Mutating a minibinder against an RNase H type-1 domain-containing protein

Target sequence: MKLSIHTDGGSRGNPGISGGGVVVENQLAEVIFEKAIYFGEKTNNEAEYLALINALTWLKDFSDNNKLEQVDFYLDSKLVVEQMQKNWKIKEPRLRELAQQGWEIINSLPYSVFFHHVLRHKNTQADLLANQAMDSQGL

Starting binder sequence: DLDRIYDAFQLARSAHRTAKGRYIRRNGGNADPETLKIFYRIEDVFDDIINTLEELKQEEDERQ

Predicted starting complex, target first:
Amino acid sequence: MKLSIHTDGGSRGNPGISGGGVVVENQLAEVIFEKAIYFGEKTNNEAEYLALINALTWLKDFSDNNKLEQVDFYLDSKLVVEQMQKNWKIKEPRLRELAQQGWEIINSLPYSVFFHHVLRHKNTQADLLANQAMDSQGL
Amino acid sequence: DLDRIYDAFQLARSAHRTAKGRYIRRNGGNADPETLKIFYRIEDVFDDIINTLEELKQEEDERQ
Repeated sequence: MKLSIHTDGGSRGNPGISGGGVVVENQLAEVIFEKAIYFGEKTNNEAEYLALINALTWLKDFSDNNKLEQVDFYLDSKLVVEQMQKNWKIKEPRLRELAQQGWEIINSLPYSVFFHHVLRHKNTQADLLANQAMDSQGL
Repeated sequence: DLDRIYDAFQLARSAHRTAKGRYIRRNGGNADPETLKIFYRIEDVFDDIINTLEELKQEEDERQ
């Protein structure tokens, strides 16, 4: 089984009210999981990482009962993609901690995980879920 | 400096994303597809600027 996972995070301000979206699709492009997640007060980059960590946590749990061959992650944050691929230094300690959490999960998986940078208009469902999470705190 | 410019564009993108979110919420299933495309096109420009600034900041960090 192969999965495609789209994530997006954002904040209203930097830092500000923040949220993320996770969308998981199978090889038939069928959505098998989606979630809107509120993160509290975070910077935009923290929210992007937290969305990714939530997706990786779901993936590890899903892997216990499903045989996966490959997982491809799609993010509209070039910073997170480049940092997770170890192409860029992570100078900010909070982001480094989040990246370490991500790498620990990935290293525990018996299959390959790949990261892809995409334009935000190619990430619309994850973007919608992130906005929904942030809007839920505007009550 | 580069940090000040970066922070300014992060705030501008956040404000634009907030406006998009309000538009979507206000209109629900009646949101105009062409208006949504314009929001995403403007957001792509902000993302490109921010990505470029992040690359410059990365290059500056590597010189240390």

All structures and binding outcomes described here come from computational prediction, and none has been measured.

1. The first candidate makes p.Arg17His and p.Tyr40Glu in the starting binder, our initial incumbent (the best design so far). Arg17, in helix 1, forms salt bridges with target Asp8 and Asp127, while Tyr40, in helix 2, lies against target Arg120, His121 and Thr124 and hydrogen-bonds to Asp127. After these mutations, the binder is predicted to hold the target more loosely than the incumbent does. His17 reaches only target Asn131, and Glu40 finds no lasting partner. Either loss could be responsible.

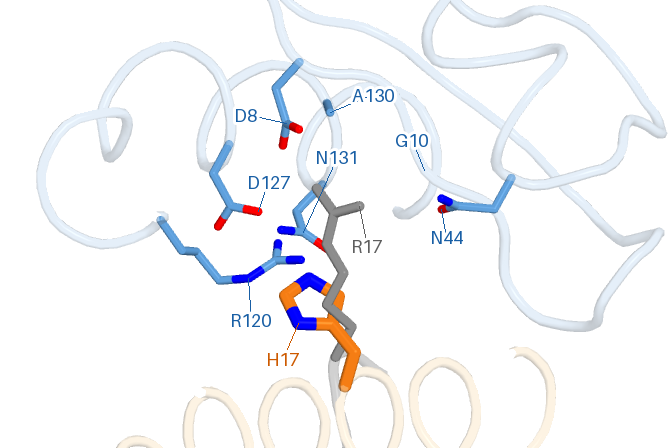
The p.Arg17His site near target Asp8, Asp127 and Asn131, with the old side chain gray, the new one orange and target residues blue. Only one of the repeated predictions is pictured each time, with dashes for its possible hydrogen bonds; only those that persist from model to model count as bonds in the text.

2. Next come p.Asp7Gln and p.Thr18Gly in helix 1. Asp7 has no stable contact, and Thr18 rests against target Arg12. Under these mutations, predicted affinity moves upward, and the candidate becomes the incumbent. Gln7 hydrogen-bonds to the side chain and backbone of target Asn14, while Gly18 only grazes Arg12. The longer, neutral amide plausibly suits this polar loop, although the mutations are not tested separately.

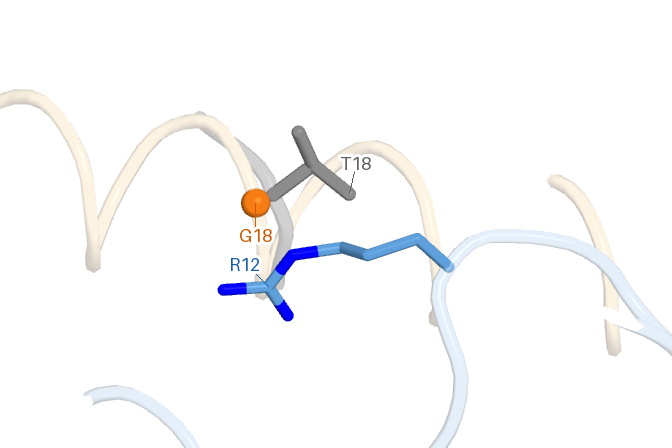
The p.Thr18Gly site beside target Arg12.

3. This candidate combines p.Asp44Thr and p.Glu55Tyr in helix 2. Asp44 hydrogen-bonds to target His121, and Glu55 pairs with target Lys78 while leaning on Trp88. According to the prediction, the variant binds far worse than the incumbent. Thr44 makes no steady contact, and Tyr55 keeps only Trp88. Removing acids that face a histidine and a lysine may explain the drop.

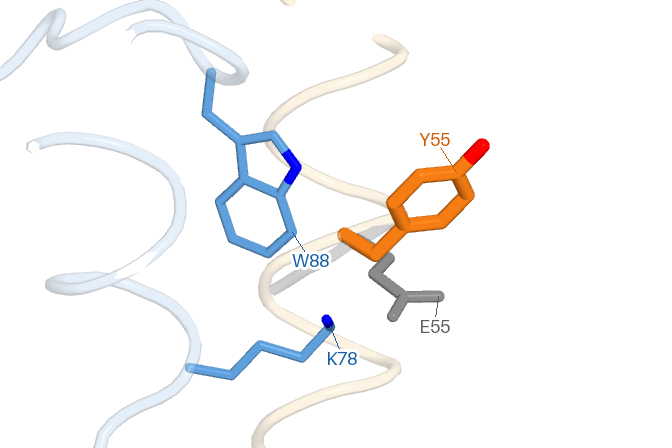
The p.Glu55Tyr site with target Lys78 and Trp88.

4. The mutations here are p.Ser14Gly and p.Asn51Thr. Ser14, in helix 1, hydrogen-bonds to the backbone of target Ser11 and Gly13, and Asn51, in helix 2, touches target Lys78. Following these changes, the binder is expected to bind more weakly. Thr51 still meets Lys78, but Gly14 merely brushes the target, and binder Gln7 loses its backbone bond to Asn14. The missing serine hydroxyl is the likelier cause.

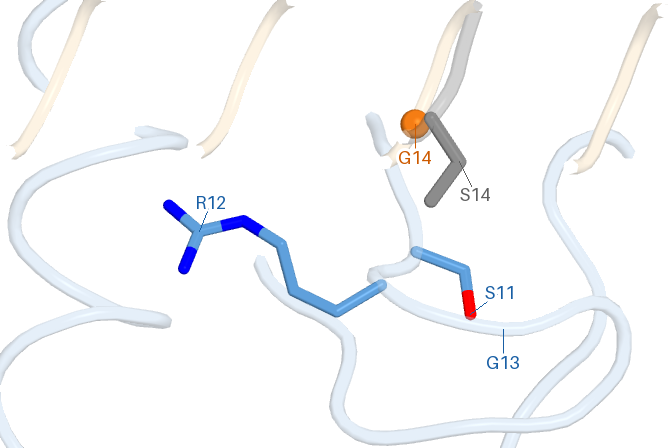
The p.Ser14Gly site against target Ser11, Arg12 and Gly13.

5. Helix 2 now receives p.Asn51Ser and p.Gln58Tyr, whose original residues contact target Lys78 and Trp88, respectively. After these mutations, the modelled binder holds on about as tightly as the incumbent, which stays. Both contacts survive, and Tyr58 adds a hydrogen bond to the backbone of target Asn87. An extra bond evidently need not bring a net gain.

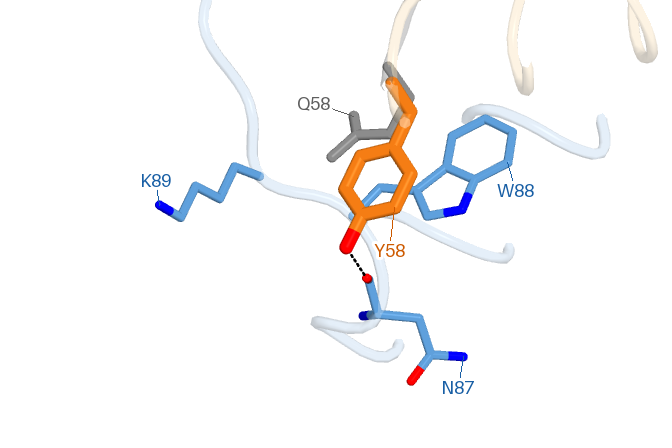
The p.Gln58Tyr site near target Asn87, Trp88 and Lys89.

6. This candidate pairs p.Ser14Thr with p.Gln58Trp, changing the serine bonded to the target backbone and the glutamine beside target Trp88. Under these mutations, computed affinity falls steeply. Trp58 still meets Trp88. Thr14 keeps the Ser11 bond and reaches target Arg12 and Asn44, but loses Gly13, and binder Leu11 slips off target Asn14. The added methyl may disturb a close fit, though the bulky tryptophan could also contribute.

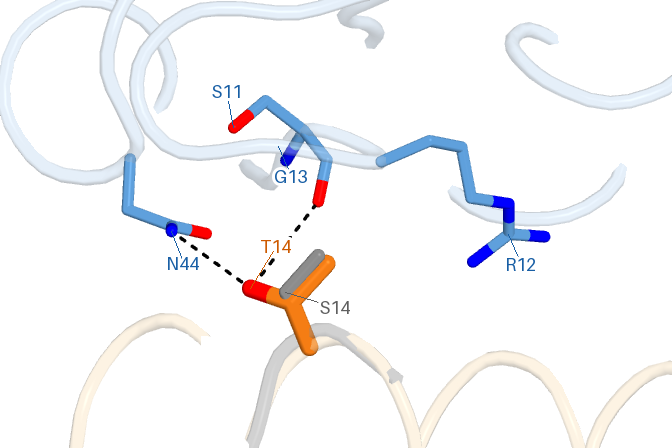
The p.Ser14Thr site among target Ser11, Arg12, Gly13 and Asn44.

7. With p.Tyr40Ile and p.Asp44Ala, neighboring turns of helix 2 change. Both original residues contact target His121, and Tyr40 also reaches Arg120, Thr124 and Asp127. According to the prediction, this variant binds much worse than the incumbent. Ile40 scarcely reaches His121, and Ala44 has no stable partner. These hydrocarbon side chains cannot hydrogen-bond, which probably leaves this polar patch poorly matched.

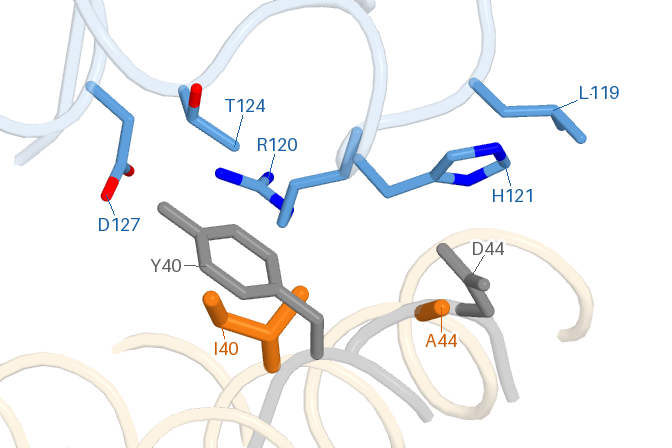
The p.Tyr40Ile and p.Asp44Ala sites facing target Arg120, His121, Thr124 and Asp127.

8. Next, p.Ser14Glu and p.Tyr40His replace the serine bonded to target Ser11 and Gly13 and the tyrosine bonded to target Asp127. Following these mutations, predicted binding is much weaker. Glu14 presses against Ser11 and Asn44 without the backbone bonds, and His40 retains only His121. Glutamate is probably too large for its site, and histidine too short to stand in for tyrosine.

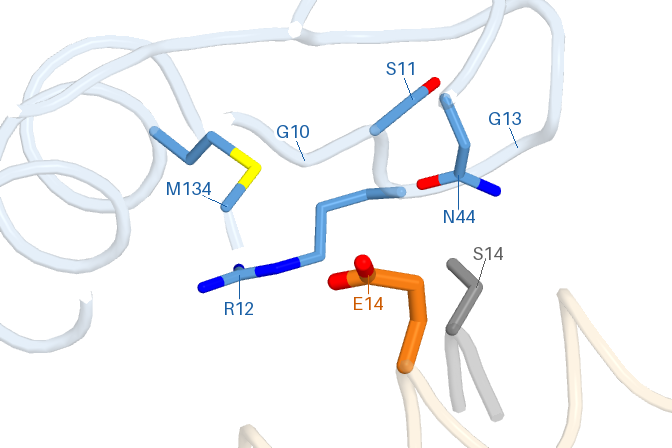
The p.Ser14Glu site near target Ser11, Gly13 and Asn44.

9. This candidate carries p.Tyr6Thr and p.Ser14Gln in helix 1. Tyr6 hydrogen-bonds to target Asn45, and Ser14 to the backbone at Ser11 and Gly13. After these mutations, the binder is predicted to hold on far more loosely than the incumbent. Thr6 loses contact. Gln14 still bonds to Ser11 and Gly13, but binder Gln7 and Gln10 lose target Asn14, suggesting that the longer side chain, the lost tyrosine or both unsettle the helix's placement.

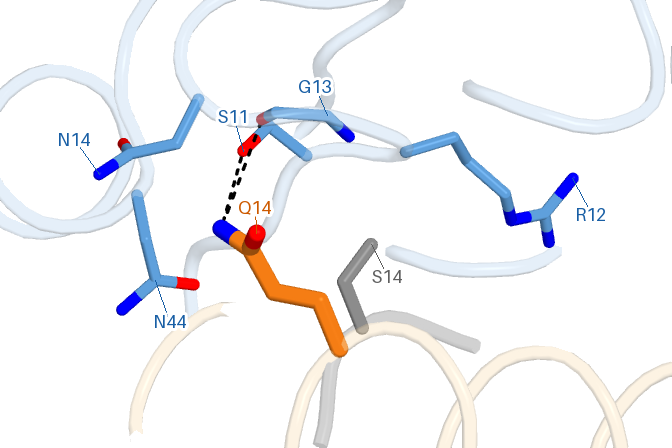
The p.Ser14Gln site beside target Ser11, Gly13 and Asn14.

10. Here p.Glu43Leu accompanies p.Asn51Ser in helix 2. Glu43 lies against target Arg120 but also near the like-charged Asp127, and Asn51 touches target Lys78. Under these mutations, predicted affinity rises, and the candidate becomes the incumbent, with Gln7 and Gly18 retained. Leu43 and Ser51 keep the Arg120 and Lys78 contacts, and binder Asp44 gains a bond to the Arg120 backbone. Relief of charge repulsion is a likely reason, since Ser51 brought no gain in candidate 5, albeit with another partner mutation.

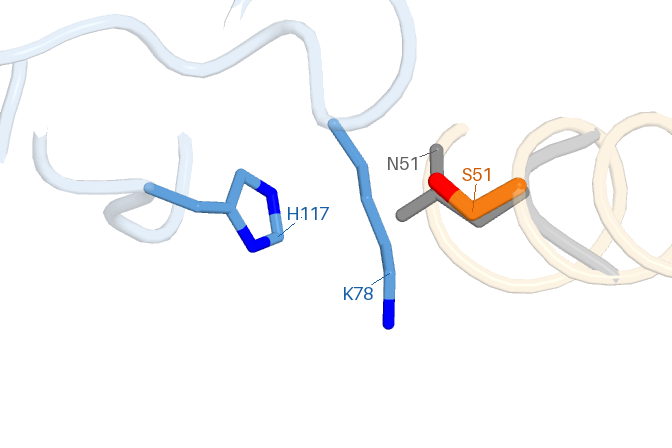
The p.Asn51Ser site with target Lys78 and His117.

11. The next mutations are p.Asp44Leu and p.Glu54Tyr. Asp44 now bonds to both target Arg120 and His121, while Glu54, farther along helix 2, nestles against target Leu79 and Trp88. According to the prediction, the variant binds far worse than the incumbent. It cannot be placed reliably on the target, so its contacts offer no explanation. Lost hydrogen bonds at 44 or crowding at 54 are possibilities.

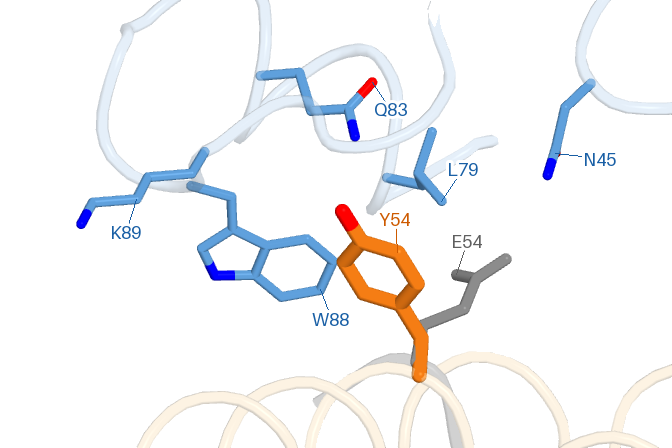
The p.Glu54Tyr variant overlaid on the incumbent's pose, near target Leu79 and Trp88.

12. In helix 2, p.Asp47Glu and p.Glu55Asp alter length while preserving charge. Asp47 pairs with target Arg120, and Glu55 contacts target Lys78 and Trp88. Following these mutations, the binder is expected to bind much more weakly. The salt bridges persist, but Glu47 approaches the like-charged target Asp76, Asp55 loses Trp88, and binder Asp44 loses its backbone bond. Reach appears to matter even when charge is conserved.

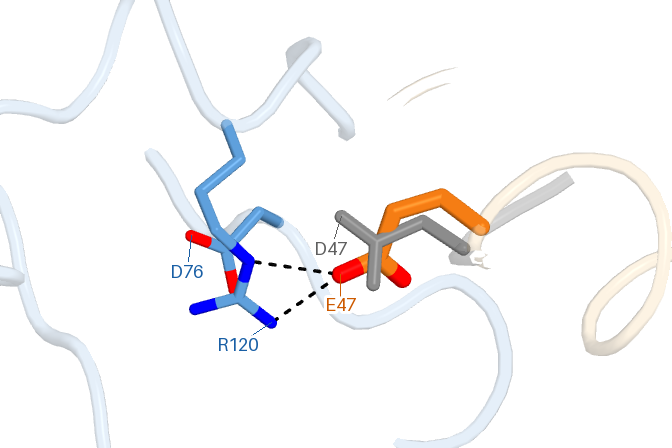
The p.Asp47Glu site with target Asp76 and Arg120.

13. This candidate introduces p.Arg17Glu and p.Gln58Met. Arg17 bridges target Asp8 and Asp127 and bonds to the Gly9 backbone, despite nearby positive Arg12 and Arg120; Gln58 touches target Trp88. After these mutations, the binder's predicted hold is far looser than the incumbent's. Met58 keeps Trp88, while Glu17 pairs with Arg120 but loses Asp8 and Gly9 and faces Asp127 with the same charge. The acids probably govern which charge fits here.

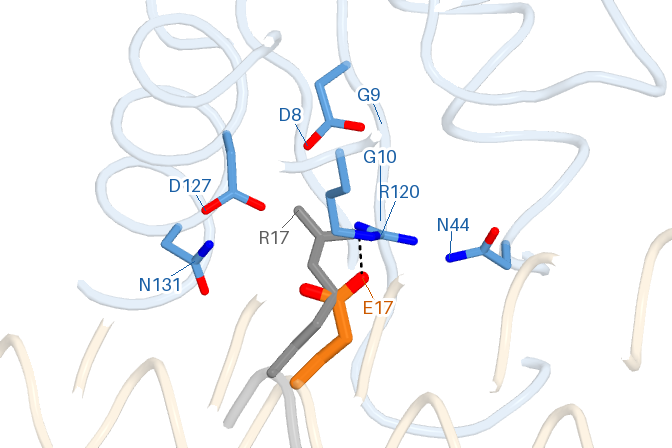
The p.Arg17Glu site among target Asp8, Gly9, Arg120 and Asp127.

14. Now p.Arg13Gln joins p.Glu54Ser. Arg13, in helix 1, sits near the like-charged target Arg120, and Glu54 lies against target Leu79 and Trp88. Under these mutations, computed affinity drops sharply. No dependable binding arrangement emerges, leaving the cause uncertain. Serine may be too small to cover Leu79 and Trp88, outweighing any relief of repulsion.

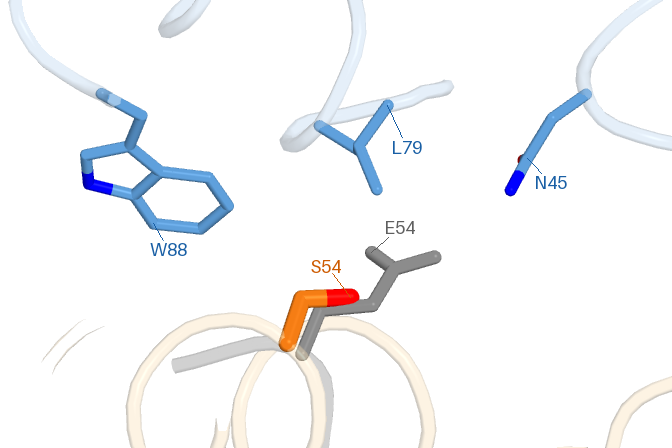
The p.Glu54Ser site near target Asn45, Leu79 and Trp88.

15. Next, p.Asp47Asn and p.Glu54Trp replace the acid paired with target Arg120 and the one beside target Leu79 and Trp88. According to the prediction, this variant binds far worse than the incumbent. Its placement is too uncertain for contacts to be read. Asparagine cannot form the salt bridge, but every candidate that replaces Glu54 has this placement problem, which points toward that position without isolating it.

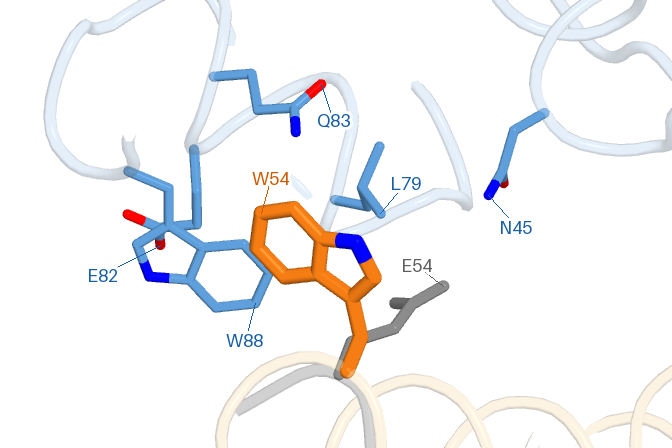
The p.Glu54Trp variant overlaid on the incumbent's pose, near target Leu79, Gln83 and Trp88.

16. This candidate combines p.Gln10Tyr and p.Glu55Gln. Gln10, in helix 1, touches target Asn14, and Glu55 contacts target Lys78 and Trp88. Following these mutations, modelled binding is much weaker. Gln55 keeps only Trp88. Tyr10 gains contacts with target Ser11 and Asn44, but binder Tyr6, Leu11 and Ser14 lose theirs with Asn45, Asn14 and Gly13, respectively. The large ring may displace its neighbors.

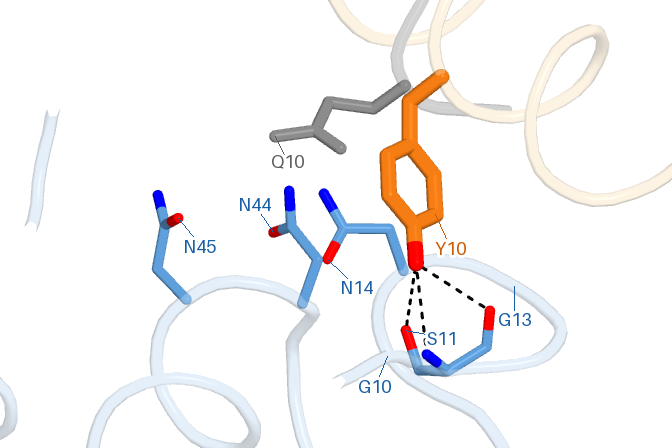
The p.Gln10Tyr site among target Ser11, Asn14, Asn44 and Asn45.

17. Here p.Leu43Ala is paired with p.Glu55Gln, changing the leucine against target Arg120 and the glutamate against target Lys78 and Trp88. After these mutations, the binder is predicted to hold on about as tightly as the incumbent, which stays. Ala43 hardly reaches Arg120, and Gln55 keeps Trp88 without the salt bridge. Unless the effects cancel, neither leucine's bulk nor that bridge is essential, which makes Tyr10 the likelier cause of the drop in candidate 16.

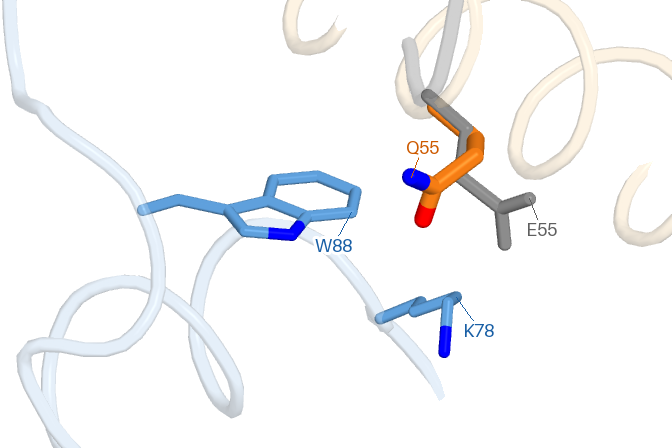
The p.Glu55Gln site with target Lys78 and Trp88.

The best design overall is candidate 10, which carries p.Asp7Gln, p.Thr18Gly, p.Glu43Leu and p.Asn51Ser. It is predicted to bind far better than the starting design, with a confidently modelled interface.

Final binder sequence: DLDRIYQAFQLARSAHRGAKGRYIRRNGGNADPETLKIFYRILDVFDDIISTLEELKQEEDERQ

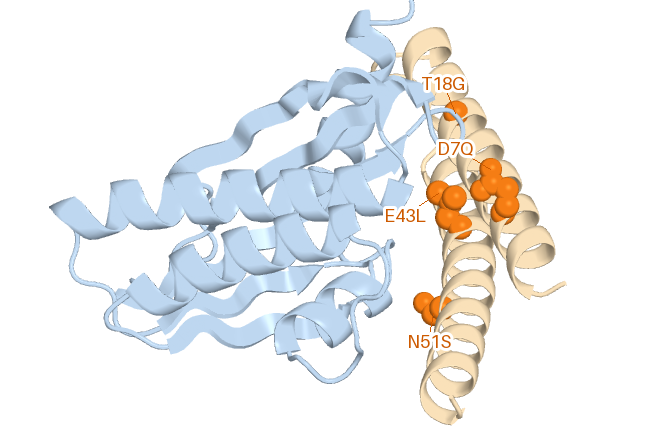
The final complex, with the target pale blue, the binder pale orange and side chains that differ from the start as orange spheres.

Because the mutations come in pairs, preferences at single positions remain inferences. On binder helix 1, the predictions favor a small hydroxyl at 14 for the backbone of target Ser11 and Gly13, arginine at 17 for Asp8 and Asp127, and glutamine at 7 for Asn14. They also support keeping Tyr6, which reaches Asn45.

On helix 2, they favor Tyr40, Asp44 and Asp47 around target Arg120 and His121, with an uncharged residue at 43 near Asp127. Facing target Trp88, they favor keeping Glu54 and a side chain of glutamate or glutamine length at 55. Positions 51 and 58 appear more permissive.

The predictions argue against bulk at binder positions 10 and 14, against trading the polar groups at 40 and 44 for hydrocarbon, and against bringing acids close to target Asp76 or Asp127.